Side-chain replacements in a minibinder against a Mesorhizobium transglutaminase-like protein

The target is a transglutaminase-like superfamily protein from Mesorhizobium.

Target sequence: MLSTPNEIERIARMARAILEPIWCRWHLLDSGTVPPIPSLNTCGRSSLFLERALRDGGIDASVCRGVPQDGLELGFFDGASWRAHSWVEAEGRIIDITADQFGAPPVVIVPHPERRYRGGGRDTAAPEAIARRHRLVDEIWPLWLALASAKGRS

Starting binder: GRDESKAILDKMIERLDDIIEEEDDEEEREVFEEFRDRVEELKKKIPPGKYSKKTRKVFDVLFKWFKKFSKFELKRFLKTVLDVLEEVEEEEQ

All structures and effects on binding here were computed from predicted complexes, not measured.

In trial 1, the predicted interaction with the target suffered under Arg76Phe/Glu87Asp/Glu92Tyr. Binder Arg76 and Glu87 had formed salt bridges with target Glu20 and Lys151. Phe76 lay against target Pro21 instead, Asp87 held no lasting contact, and position 92 stayed unengaged. The lost charge pairs may have mattered, but no replacement was isolated. The starting design remained the running best.

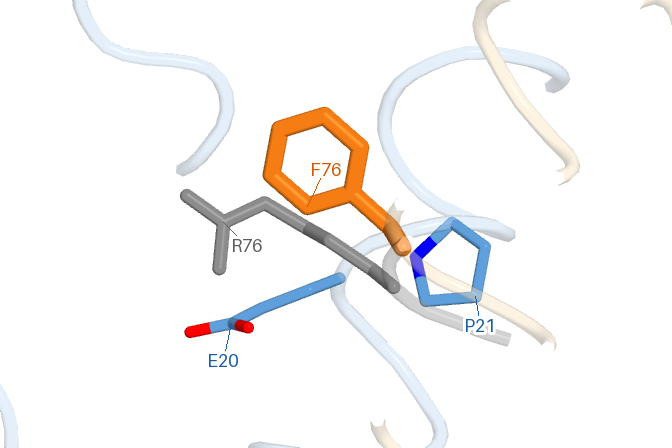
Arg76Phe beside target Glu20 and Pro21, with the old side chain gray, the new one orange and target residues blue. Throughout, dashed lines are the polar contacts of just the one model drawn; the text goes by what most predictions agree on, which may be fewer bonds.

Trial 2 examined Phe69Tyr/Glu73Arg/Arg76Tyr, and predicted binding was greatly diminished. Binder Phe69, in the loop between helices 3 and 4, had covered target Pro21 and Ile22, while Glu73 had touched target Cys24 and hydrogen-bonded to the Arg25 backbone. The variant could not be placed reliably, so repulsion between its Arg73 and target Arg25 is only a guess.

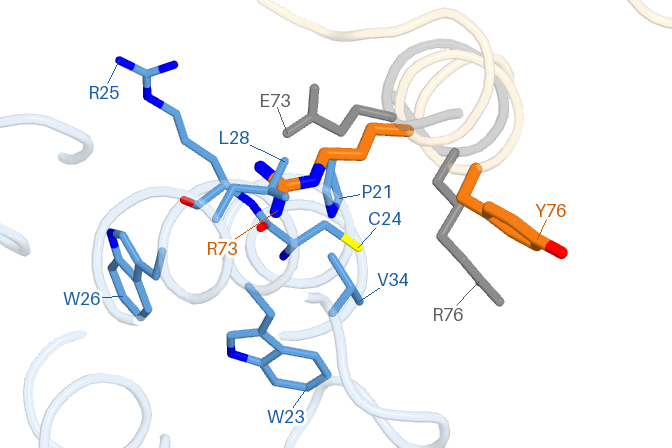
Arg76Tyr and Glu73Arg laid onto the earlier pose, near target Pro21, Cys24 and Arg25.

The computed affinity conferred by Lys68Glu/Arg76Lys/Phe77Pro in trial 3 trailed far behind that of the running best. No trustworthy pose emerged. Binder Lys68 had paired with target Glu139, and Phe77 had rested on target Pro21 and Leu143. Glutamate reverses the charge in that pair, and proline both removes the ring and tends to break helices, so either could have contributed.

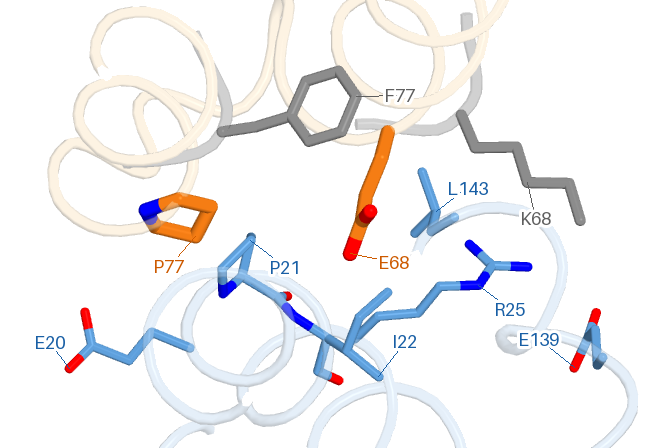
Lys68Glu and Phe77Pro laid onto the earlier pose, near target Pro21, Arg25, Glu139 and Leu143.

Trial 4 introduced Glu73Phe/Phe77Ile/Val84Asp, and the modelled outcome was a steep decline. Again the binding mode was unresolved. Binder Val84, on helix 4, had sat against target Leu147, an unwelcoming neighbor for a charged aspartate, although the other two replacements may share the blame.

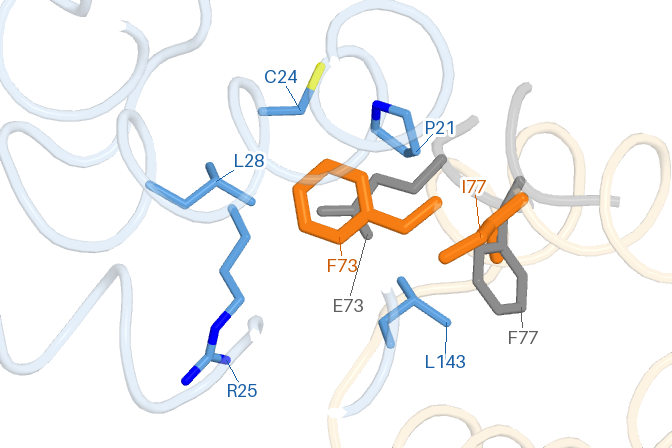
Glu73Phe and Phe77Ile with target Pro21, Cys24, Arg25 and Leu143.

Versus the running best, the Phe72Glu variant of trial 5 was predicted to be the weaker binder. The ring, on helix 4, had leaned on target Cys24, whereas glutamate found no stable partner. Binder Val81 also lost touch with target Leu147. A charge seemed a poor substitute for a nonpolar side chain here.

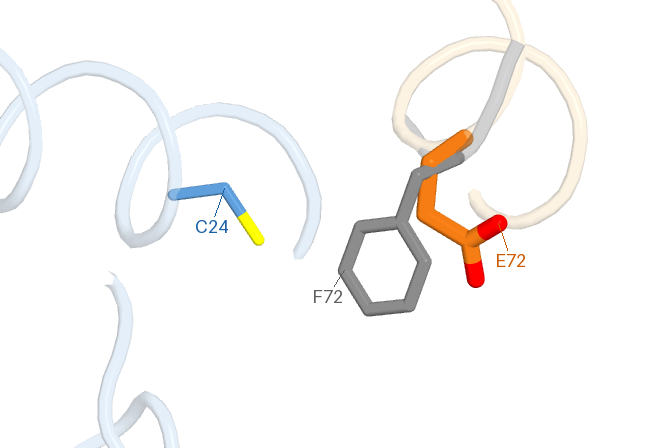
Phe72Glu and target Cys24.

In trial 6, the interaction between the target and the Glu91Phe variant was computed to suffer. Both side chains, near the binder's C-terminus, only grazed target Arg153. Elsewhere, binder Lys68 gained a backbone hydrogen bond with target Arg25, and Val81 left target Leu147. These contacts do not clearly explain the decline.

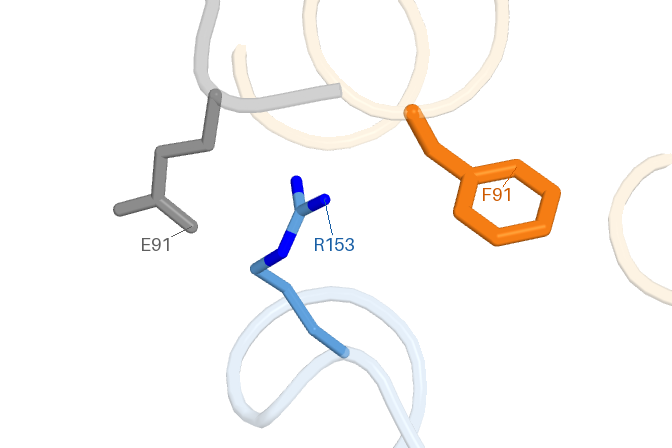
Glu91Phe near target Arg153, with the old binder laid onto the new pose.

Trial 7 tested Phe72Ile, which left predicted binding essentially unaffected. Like glutamate, isoleucine gave up the contact with target Cys24, and binder Val61, Phe69 and Glu73 each shed some packing. That contact therefore looked dispensable, and the difference from trial 5 suggests that staying nonpolar mattered more. The running best was unchanged.

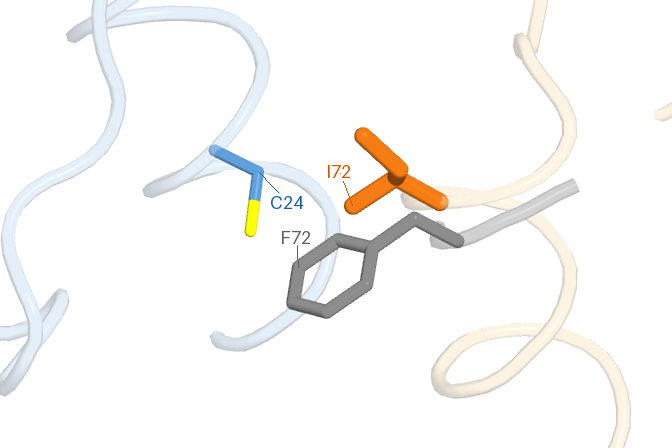
Phe72Ile and target Cys24.

The affinity expected from Phe77Ile in trial 8 fell short of the running best. Phenylalanine had spanned target Pro21 and Leu143, while the shorter, branched isoleucine reached only Pro21. Binder Lys54 picked up target Ala150, but Phe69 slipped off Pro21, and Phe72 and Glu73 no longer packed against Cys24. The ring probably helped seat this whole part of the binder.

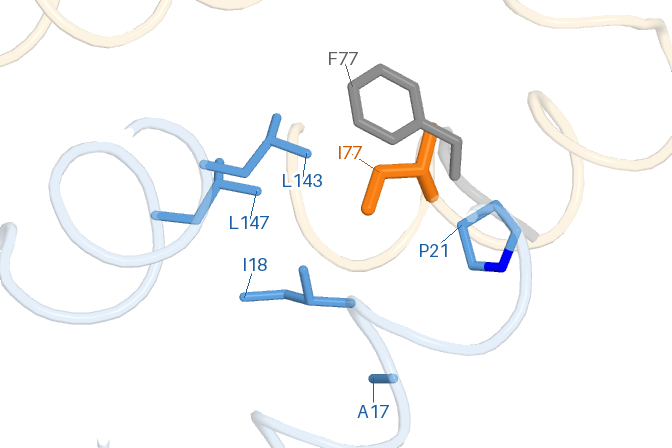
Phe77Ile among target Ala17, Ile18, Pro21, Leu143 and Leu147.

Trial 9 brought in Glu87Trp, and the predicted result was a decline. Late in helix 4, the salt bridge to target Lys151 gave way to packing on Ala150 and Lys151 and a hydrogen bond to the Ala150 backbone. Other contacts appeared too, but binder Val61 lost target Pro142 and Leu62 lost Leu147. The bulky indole may have won its contacts at the expense of the fit along helix 3.

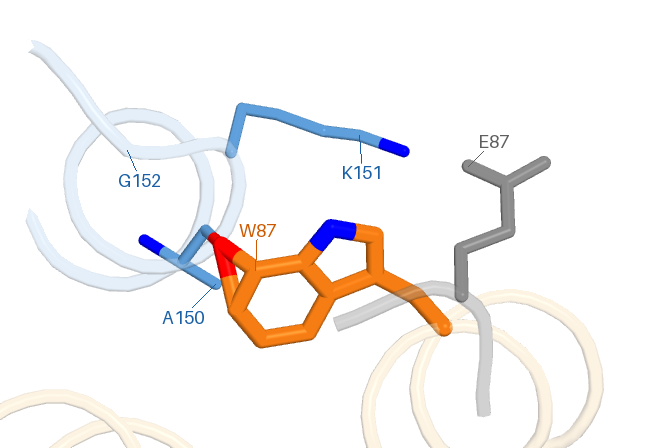
Glu87Trp beside target Ala150, Lys151 and Gly152.

In trial 10, the Phe69Asn/Glu91Arg/Glu92Met variant was modelled as a much weaker binder, with no dependable pose. Binder positions 91 and 92 had contributed little contact, so the likeliest cause was trading the Phe69 ring over target Pro21 and Ile22 for a small polar amide. That was not tested alone.

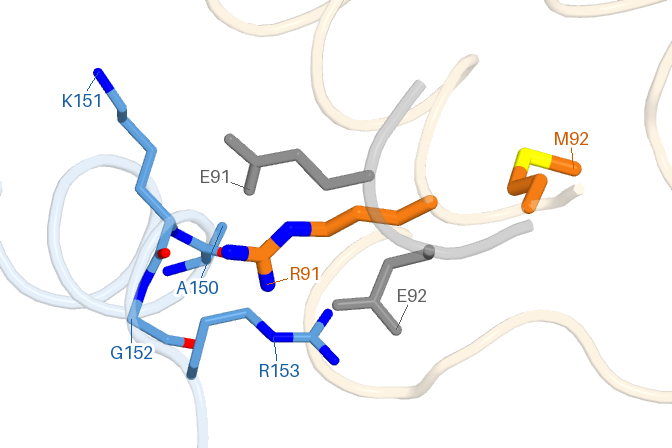
Glu91Arg and Glu92Met laid onto the earlier pose, near target Lys151 and Arg153.

With Phe77Met in trial 11, the predicted interaction suffered badly, and the binder could not be positioned with confidence. Methionine is hydrophobic, but flexible. Together with the isoleucine result, this suggests that target Pro21 and Leu143 favored a flat, rigid ring over nonpolar bulk in general.

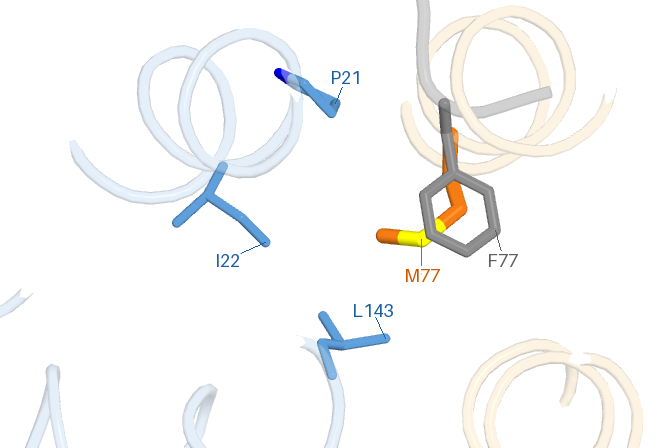
Phe77Met with target Pro21, Ile22 and Leu143.

Trial 12 examined Phe72Gln/Phe77Tyr/Thr80Tyr, which diminished computed binding. Binder Tyr77 kept target Pro21, added Leu147, and both packed on Ile18 and hydrogen-bonded to its backbone, but lost Leu143. Tyr80 extended the threonine's contact with target Met14 to Ala17 and Leu147, while Gln72 let go of Cys24. Binder Glu73 gained a salt bridge to target Arg25, yet Val61 came off Leu143 and Phe69 off Pro21. The new contacts apparently did not make up for the disturbed ones.

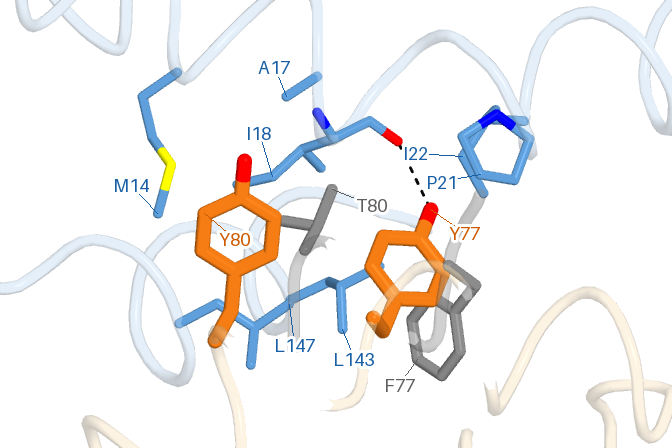
Phe77Tyr and Thr80Tyr among target Met14, Ala17, Ile18, Pro21, Leu143 and Leu147.

The predicted affinity conferred by Leu62Ala/Arg76Tyr/Glu87Met in trial 13 roughly equalled that of the running best. Binder Ala62 no longer reached target Leu147. Tyr76 lay across target Glu20, Pro21 and Cys24, and Met87 against Ala150 and Lys151. Both salt bridges broken in trial 1 were gone here too, so they seemed replaceable, perhaps by the added packing. The starting design stayed on.

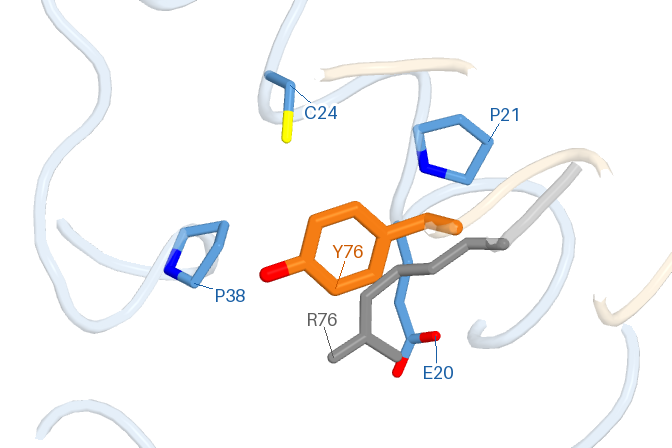
Arg76Tyr near target Glu20, Pro21, Cys24 and Pro38.

Trial 14 made the replacement Glu73Ala, and the predicted outcome was an improvement. Glutamate, early in helix 4, had touched target Cys24 and hydrogen-bonded to the Arg25 backbone. Alanine gave up that bond and settled against target Pro21, while binder Val81 lost Leu147. A small, helix-friendly side chain plausibly fitted this spot without the cost of burying a charge, which would also agree with the poor showing of the variants carrying arginine or phenylalanine here. This became the running best.

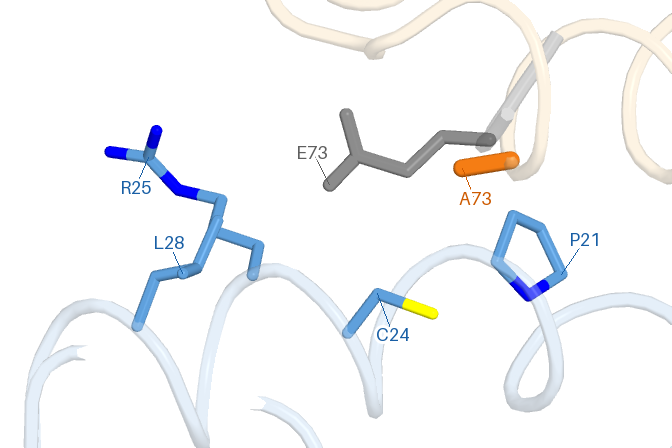
Glu73Ala beside target Pro21, Cys24, Arg25 and Leu28.

Versus that new running best, the Glu40Ala/Thr55Ile/Lys57Asn variant of trial 15 was predicted to be the stronger binder. On helix 3, Asn57 met target Ala146, where lysine had made no persistent contact. Ala40, on helix 2, and Ile55 stayed unengaged, like the residues they replaced. Binder Lys54 gained target Arg153, Val58 moved from Ala146 to Leu147, and Leu62 left Leu147. Helix 3 may have seated better, though no single replacement can be credited. All three were carried forward with Glu73Ala.

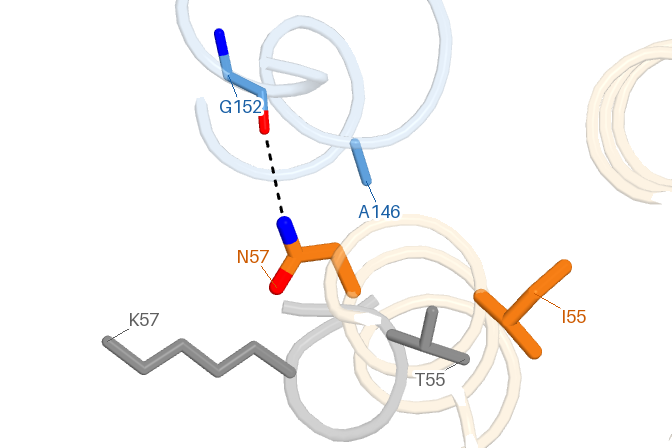
Lys57Asn and Thr55Ile near target Ala146 and Gly152.

In trial 16, the modelled interaction between the target and the Val58Leu variant suffered. Valine, on helix 3, had rested on target Leu147, and leucine touched Ala146 instead. The longer side chain presumably fitted less well, trading a large hydrophobic partner for a small one. The running best kept valine.

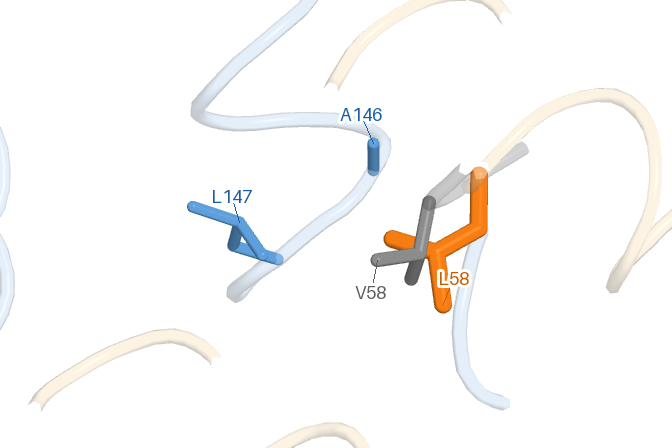
Val58Leu with target Ala146 and Leu147.

Trial 17 examined Val84Phe, and predicted binding was sharply diminished. The ring kept valine's contact with target Leu147 and added Lys151, but the binder shifted. Binder Lys54 lost target Arg153, Val58 returned from Leu147 to Ala146, and Leu62 regained Leu147, reversing rearrangements seen in trial 15. Phenylalanine was probably too large for the space.

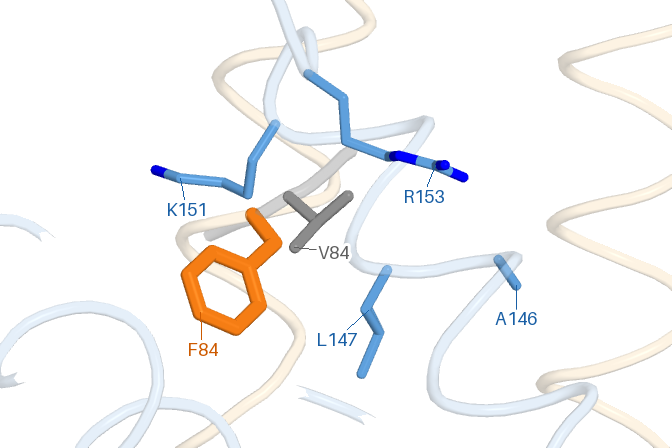
Val84Phe among target Ala146, Leu147, Lys151 and Arg153.

The best design overall came from trial 15. It carried Glu40Ala/Thr55Ile/Lys57Asn/Glu73Ala, had a confidently modelled interface, and was predicted to bind far better than the start.

Final binder: GRDESKAILDKMIERLDDIIEEEDDEEEREVFEEFRDRVAELKKKIPPGKYSKKIRNVFDVLFKWFKKFSKFALKRFLKTVLDVLEEVEEEEQ

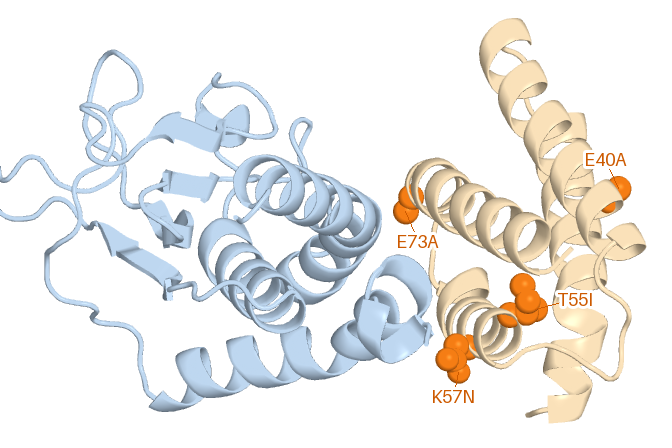
The final complex, with the target pale blue, the binder pale orange and the side chains that differ from the start as orange spheres.

The predictions favored a closely fitted, mostly nonpolar face against the target helices bearing Pro21 and Leu143. Aromatic binder residues carried its center: Phe77 on target Pro21 and Leu143, Phe69 on Pro21 and Ile22, and the never-replaced Trp65 across Ile22, Arg25, Glu139, Ile140 and Leu143. Compact side chains suited the surroundings, with binder Ala73 against target Pro21 and Cys24, Val61 against Pro142, Leu143 and Ala146, and Val58, Val81 and Val84 around Leu147. Asn57 on target Ala146 and Lys54 on Arg153 completed the edge, while the salt bridges from binder positions 76 and 87 appeared optional.

The predictions argued against replacing Phe77, putting a charge at binder position 72, enlarging Val58 or Val84, and adding large aromatics at 87 or 91. Extra contacts were not enough on their own, and several variants that gained them fared worse while disturbing packing elsewhere.